Mutating a minibinder against an HTH arsR-type domain-containing protein

The target is an HTH arsR-type domain-containing protein from Pseudomonadota.

Target sequence: MRPSTRKPSPEPAGTSAELMESASEAAAELLKAMANPQRLRVLCLLVEREMSVGEINALVPISQSALSQHLAVLRENNLVATRREAQTVFYSVADGTVHDVIEVLHRNLCGPAQG

Starting minibinder: PGFSEKIVEQIDEMGEELIEELAPYVNPEERRELEEEIRELKNIIRAVANNADDKDPRSRFLLLALKGGFALVLAETAKEVKEKAAQ

In silico complex, binder last:
């Protein structure tokens, strides 16, 4: 049975080992999702801002069904969150540890060229 | 570049060890697919390592987290391959 909360407890996680374990788990999910170049491209877009499926599809030129499958993988791995506004679904990078890992990866993979 | 270079060496060793472990469970085509999957994961980590500042604690933490994540993915892959082979 899984716990009903996303946080382990109200007390701070106090050790480097606990932080590394949590970050390693997030990194595993991220690596699995990024093993596909199109999913990596989607994550790089979403870390910058929230986007509708239409906005993503305009920037990632693949079929709508392929994009939907990639977004489903990202949702199933808890890398993205959704928000519905009327008939439109918006995607963003999931909050918390996942966001922190993706943000650092974005800086290292999608940022300006480094010498 | 000692730290990030060590991380790259370690993930290379981990990938090679997995291929050797799984060799009895896969045919040549399956082996080639496994090698490509591992290579893609390693390339993500290499990209981070190539842009890392070895003296920056955030870069070091990220690389360690990626190595740990890689280990978890490889363990899951090994389980899946062995379970499929048992059918």
């Amino acid at each position: 049975m899984r716990p009903s909360t996303r946080k382990p407890s109200p007390e701070p996680a106090g050790t480097s080992a606990e932080l590394m374990e949590s970050a390693s788990e997030a990194a595993a999910e991220l690596l699995k999702a990024m093993a596909n170049p199109q999913r990596l491209r989607v994550l790089c877009l979403l870390v910058e801002r929230e986007m509708s499926v239409g906005e993503i599809n305009a920037l990632v030129p693949i079929s709508q069904s392929a994009l939907s499958q990639h977004l489903a993988v990202l949702r199933e791995n808890n890398l993205v969150a959704t928000r519905r506004e009327a008939q439109t679904v918006f995607y963003s990078v999931a909050d918390g540890t996942v966001h922190d890992v993706i943000e650092v990866l974005h800086r290292n993979l999608c940022g300006p060229a480094q010498g | 570049p000692g730290f990030s270079e060590k991380i790259v060496e370690q993930i290379d060793e981990m990938g090679e060890e997995l291929i050797e472990e799984l060799a009895p469970y896969v045919n040549p085509e399956e082996r080639r697919e496994l090698e490509e999957e591992i290579r893609e994961l390693k390339n993500i980590i290499r990209a981070v390592a190539n842009n890392a500042d070895d003296k920056d604690p955030r870069s070091r933490f990220l690389l360690l987290a990626l190595k740990g994540g890689f280990a978890l993915v490889l363990a899951e892959t090994a389980k899946e391959v062995k379970e499929k082979a048992a059918q």

All structures here are computer models, and every effect on binding is predicted from their interfaces rather than measured.

1. E40F comes out as a predicted gain and becomes the baseline. Glu40, on the binder's second helix, only grazes target Ala35, whereas Phe40 packs against both Ala35 and the target's own Leu40. A hydrophobic ring probably suits this nonpolar patch better than a charged carboxylate does.

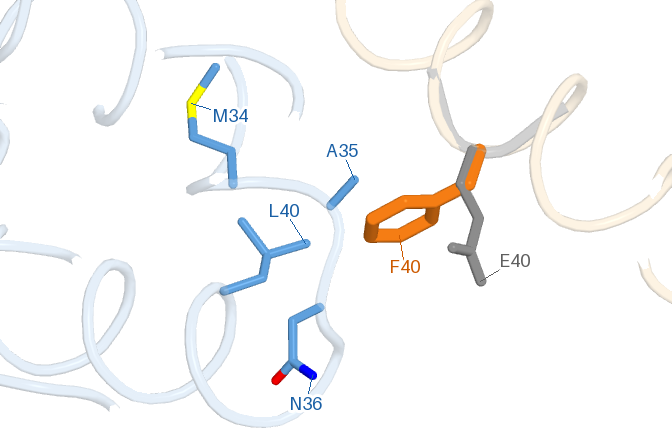
E40F, with the old binder laid onto the new pose, near target Met34, Ala35, Asn36 and Leu40; in the close-ups the old side chain is gray, the new one orange and the target's residues blue. The close-ups each come from a single predicted structure, whose polar contacts are dashed; a bond that most other predictions lack is treated as absent in the text.

2. E30Q with G69I leaves the binder's modelled hold far looser, and both are dropped. Binder Glu30 has no lasting contact, while Gly69, on the third helix, lies lightly against target Ser24, Ala27, Ala28 and Leu31. The mutant cannot be placed reliably on the target. Isoleucine may crowd the spot where the helices meet, though neither mutation is tested alone.

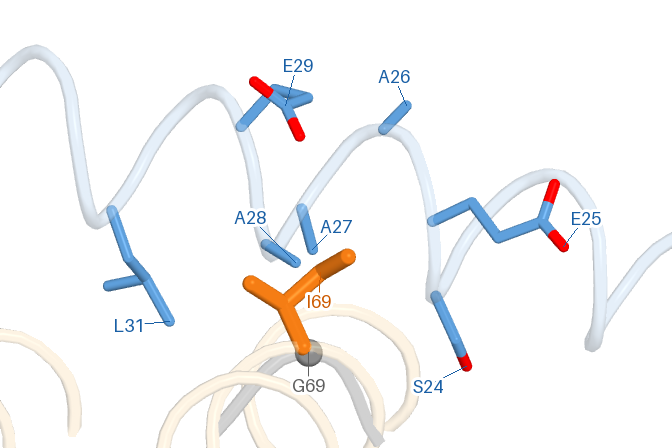
G69I, with the mutant laid onto the earlier design's pose, near target Ser24, Ala27, Ala28 and Leu31.

3. Adding V48F and V73M should make binding about the same, so the baseline stays. Binder Val48, on the second helix, skims target Val101 and Val104; phenylalanine packs on both and on Leu105. On the third helix, Met73 keeps valine's contacts with target Ala28 and Lys32 and adds Leu31. More contact does not guarantee a better prediction.

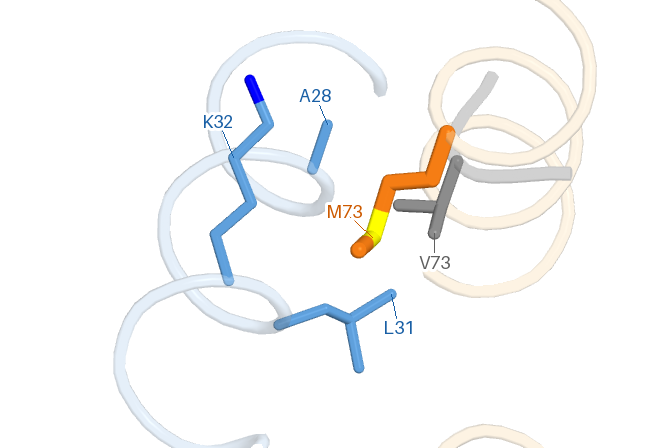
V73M beside target Ala28, Leu31 and Lys32.

4. For F40T with F61R, the predicted verdict is a loss, and neither is kept. Binder Thr40 gives up the packing on target Ala35 and Leu40 and just brushes Met34. Arg61, on the third helix, retains target Met20 but loses Ala23. Elsewhere, binder Val48 gains packing on target Val104, and binder Leu66 leaves target Leu31. Both mutations put polar groups against largely nonpolar surface, so either could be responsible.

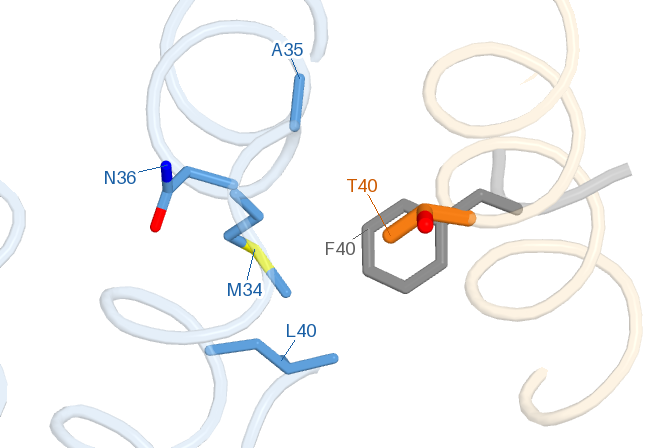
F40T beside target Met34, Ala35, Asn36 and Leu40.

5. L62F tightens the modelled hold and joins E40F in the baseline. This third-helix position packs on target Val101 both before and after. The broader ring may cover the valine more fully, but the unchanged partner does not itself explain the gain.

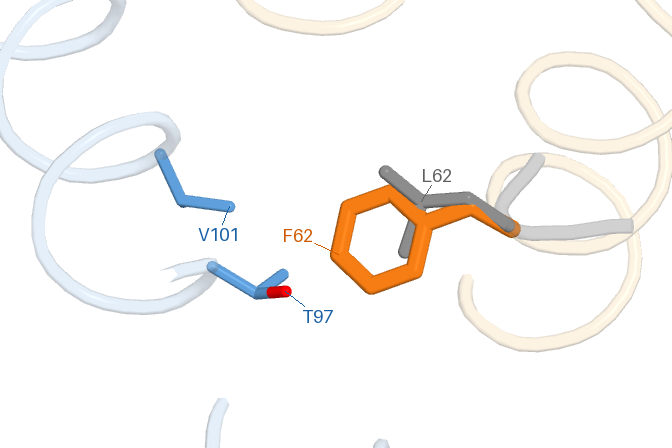
L62F beside target Thr97 and Val101.

6. Adding A65L should make binding far weaker, and it is discarded. Leucine touches target Ala23 as alanine does, but its third-helix neighbours suffer: binder Phe61 loses target Leu19 and Ala23, and binder Leu64 loses target Met20. The larger side chain seems to wedge the helices apart.

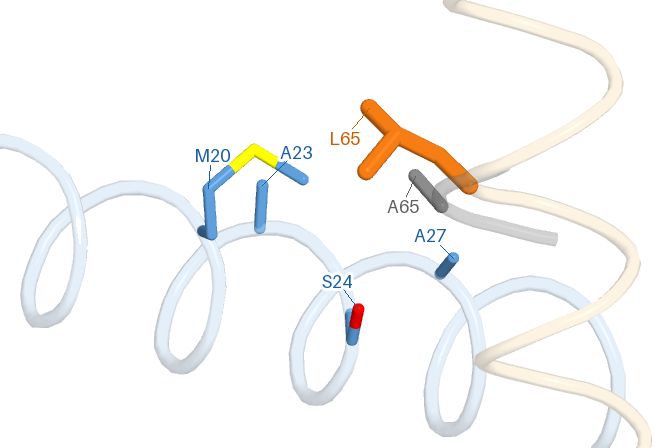
A65L beside target Met20, Ala23, Ser24 and Ala27.

7. V48Y registers as a predicted loss, so valine stays. Binder Val48 sits lightly against target Val101, Val104 and Leu105, while tyrosine packs on Val101 alone. Binder Ala47 trades target Asn108 for Leu105, and binder Asn43 and Phe62 pick up target Leu109 and Thr97, respectively. Since phenylalanine is tolerated here alongside V73M, the trouble may be the hydroxyl in hydrophobic surroundings rather than the ring.

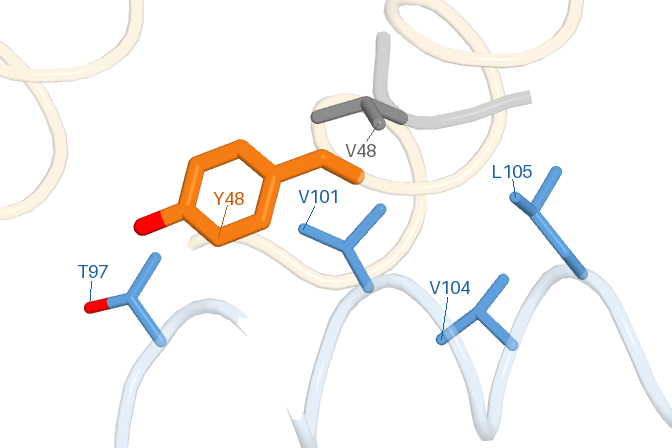
V48Y beside target Thr97, Val101, Val104 and Leu105.

8. I44V leaves the predicted grip far looser and is not carried forward. Ile44, on the binder's second helix, spans target Leu31, Met34, Ala35 and Leu105; valine, a methylene shorter, misses Ala35. Binder Phe40 also loses target Asn36, binder Leu66 loses target Leu31, and the hydrogen bond from binder Asn51 to target Arg107 disappears. Isoleucine's full length appears to seat the surrounding interface.

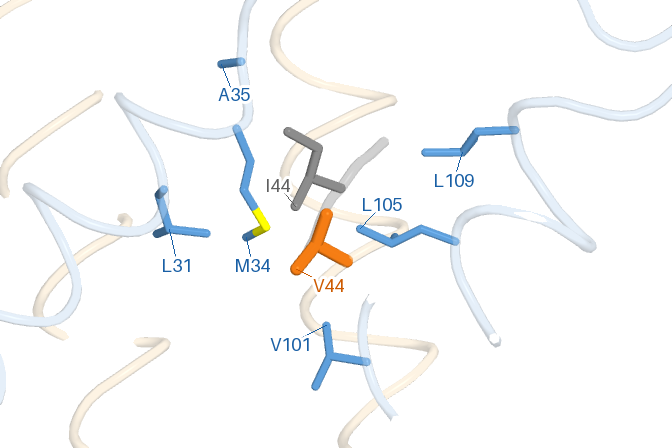
I44V beside target Leu31, Met34, Ala35 and Leu105.

9. With F70K added, binding should be weaker, so the baseline keeps Phe70. Either side chain at this third-helix position makes only glancing contact with target Leu31, and binder Asn43 even gains packing on target Leu109. The contacts do not account for the loss. Perhaps the ring supports the binder's own core, where a charge would be costly.

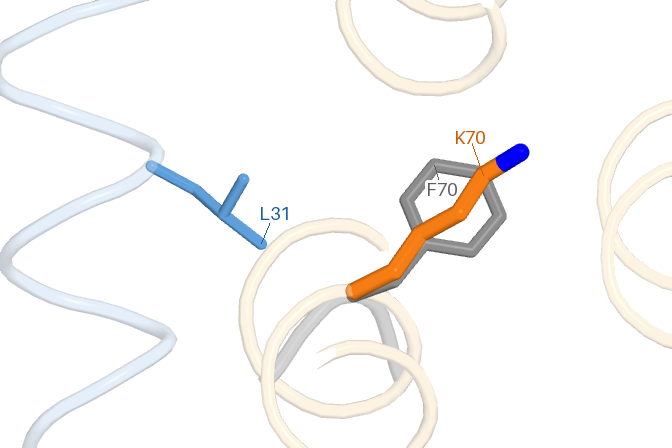
F70K beside target Leu31.

10. A65I with G69M is judged a large predicted loss, and both are set aside. In the baseline, binder Ala65 rests on target Ala23, and Gly69 lies close to target Ser24, Ala27, Ala28 and Leu31. The mutant has no dependable bound arrangement. The two effects cannot be separated, but crowding would fit the results of A65L and the mutant containing G69I.

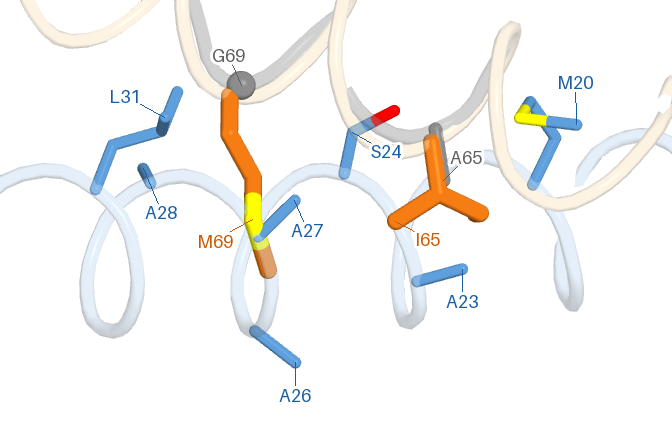
G69M and A65I, with the mutant laid onto the earlier design's pose, near target Ala23, Ser24, Ala27 and Leu31.

11. F40L with K42M makes the computed hold tighter, and both enter the baseline, which retains L62F. Like phenylalanine, binder Leu40 packs on target Ala35, Asn36 and Pro37, though it no longer reaches target Leu40. Nearby on the second helix, position 42 has no persistent target contact as lysine or methionine. Binder Asn43 gains target Leu109, while binder Ile44 loses target Leu31. Leucine may fit the loop at Ala35 and Asn36 more neatly, or methionine may steady the helix; the credit cannot be assigned.

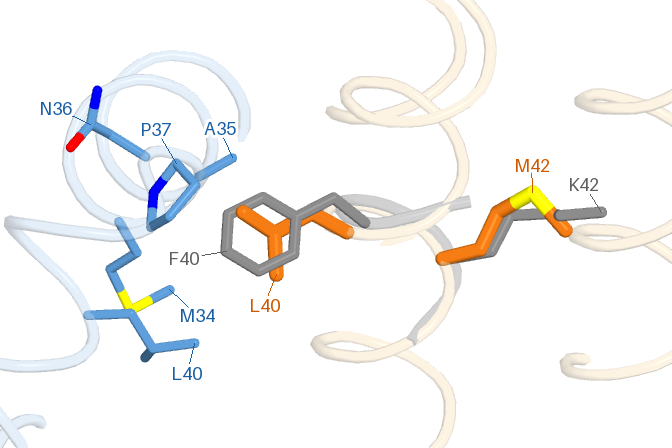
F40L and K42M, with target Met34, Ala35, Asn36, Pro37 and Leu40.

12. Adding L41S should make little difference to binding, and leucine is retained. Binder Leu41, on the second helix, packs on target Leu31 and Ala35, which serine scarcely reaches. That packing apparently contributes little, in contrast to the packing of Ile44 a turn away.

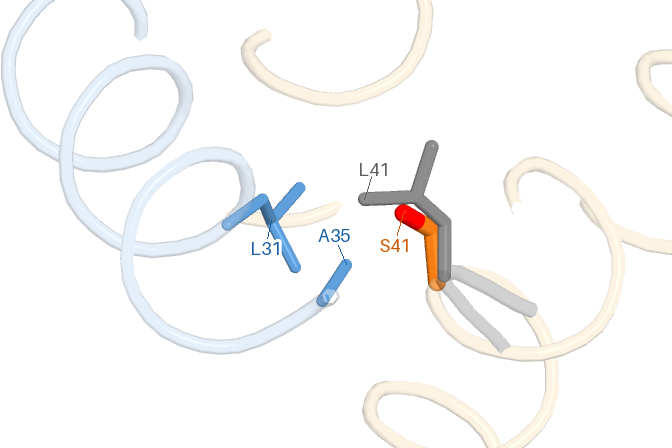
L41S beside target Leu31 and Ala35.

13. L72I rates as neutral in the prediction, leaving the baseline unchanged. Both isomers at this third-helix position lie against target Ser24, Glu25 and Ala28. With size and hydrophobicity preserved, the branching seems to matter little.

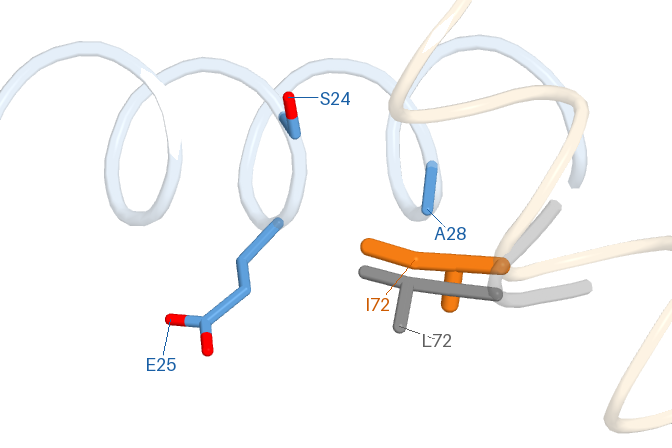
L72I beside target Ser24, Glu25 and Ala28.

14. L66K greatly loosens the modelled hold and is rejected. Leu66, on the binder's third helix, packs on target Leu31, but lysine finds no stable partner and the binder shifts. Binder Ile45 also loses target Leu31, binder Phe61 moves from target Met20 and Ala23 to Leu30 and Val101, and binder Leu40 meets target Leu40. The rearrangement probably avoids burying a charge in the hydrophobic centre.

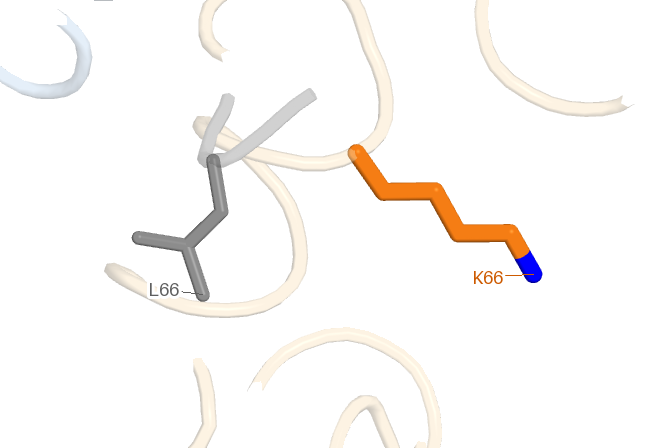
L66K, with the old binder laid onto the new pose and no target residue close enough to be drawn.

15. Adding A47L should weaken binding, so alanine remains. Binder Ala47, on the second helix, packs on target Asn108, and leucine extends this to Leu105 and Leu109. However, binder Asn43 loses target Leu109 and binder Ile44 loses target Ala35. The added bulk may lift neighbouring residues out of more useful contacts.

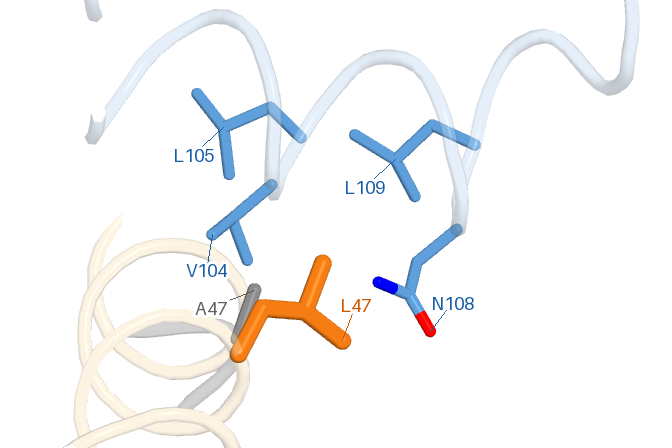
A47L beside target Val104, Leu105, Asn108 and Leu109.

16. For A65S, the computed verdict is neutral, and the baseline keeps alanine. Binder Ser65 rests on target Ala23 just as alanine does. Set against leucine, and against isoleucine paired with G69M, this suggests that small size matters more here than hydrophobicity.

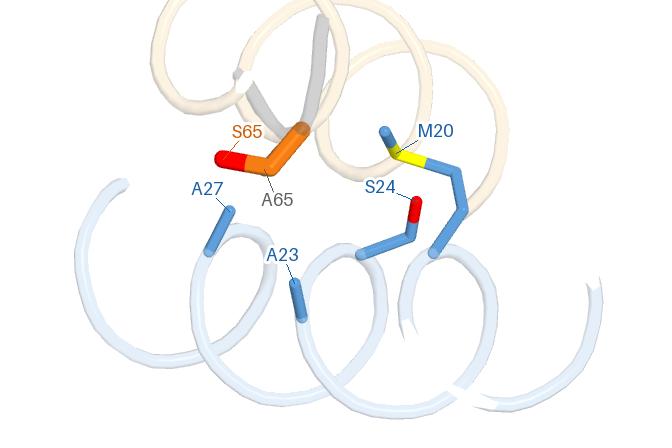
A65S beside target Met20, Ala23, Ser24 and Ala27.

17. G68A leaves the predicted hold about as it was and is not adopted. Glycine and alanine at this third-helix position both merely brush target Ser24. There seems to be room for a methyl group, but little for it to gain.

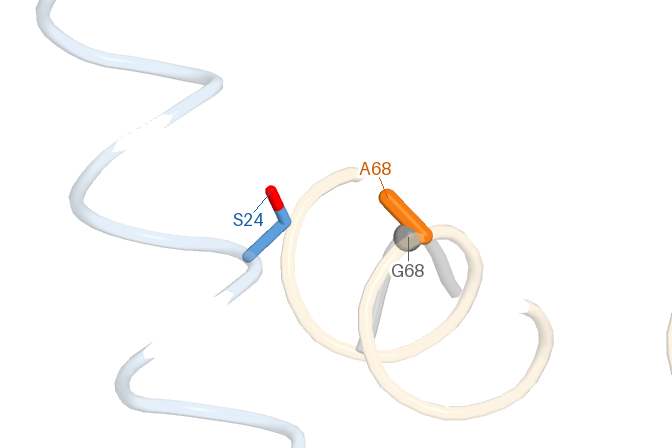
G68A beside target Ser24.

The best design is mutant 11, which carries E40L, K42M and L62F relative to the start. It is predicted to bind far better than the starting minibinder, and its interface is modelled with confidence.

Final sequence: PGFSEKIVEQIDEMGEELIEELAPYVNPEERRELEEEIRLLMNIIRAVANNADDKDPRSRFFLLALKGGFALVLAETAKEVKEKAAQ

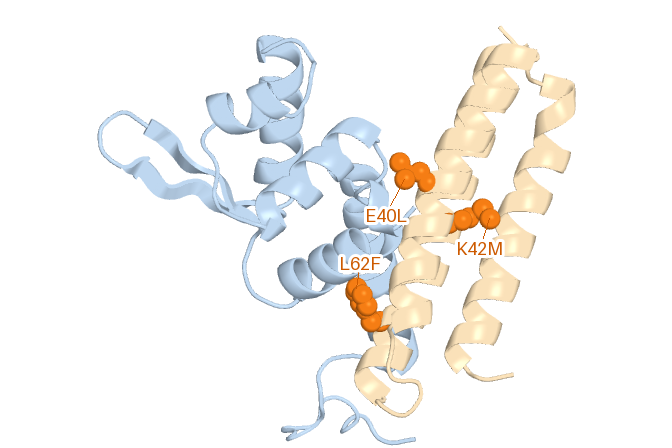
The whole final complex, with the target pale blue, the binder pale orange and the side chains that differ from the start as orange spheres.

For this target, the predictions favor a mostly hydrophobic face built from the binder's second and third helices. Keep the full-length Ile44 against target Met34, Ala35 and Leu105, and a nonpolar Leu66 against target Leu31. Binder position 40 does best with leucine or phenylalanine beside target Ala35, Asn36 and Pro37, and position 62 prefers phenylalanine to leucine over target Val101. Binder Phe61 covers target Leu19, Met20 and Ala23, though its contribution is never isolated. Binder Leu72 and Val73 rest on target Ala28, and the salt bridge from binder Glu76 to target Lys32 is present in both the starting and final models but goes untested.

Where the helices approach closely, the models favor small binder residues: alanine or serine at 65, alanine at 47 and probably glycine at 69, which changes only in double mutants. Binder positions 41, 68 and 72 tolerate the substitutions tried. Avoid bulk at the tight sites, a shorter side chain at 44, tyrosine at 48 and lysine at 66 or 70. An added contact is worth little in these predictions if it displaces the packing around it.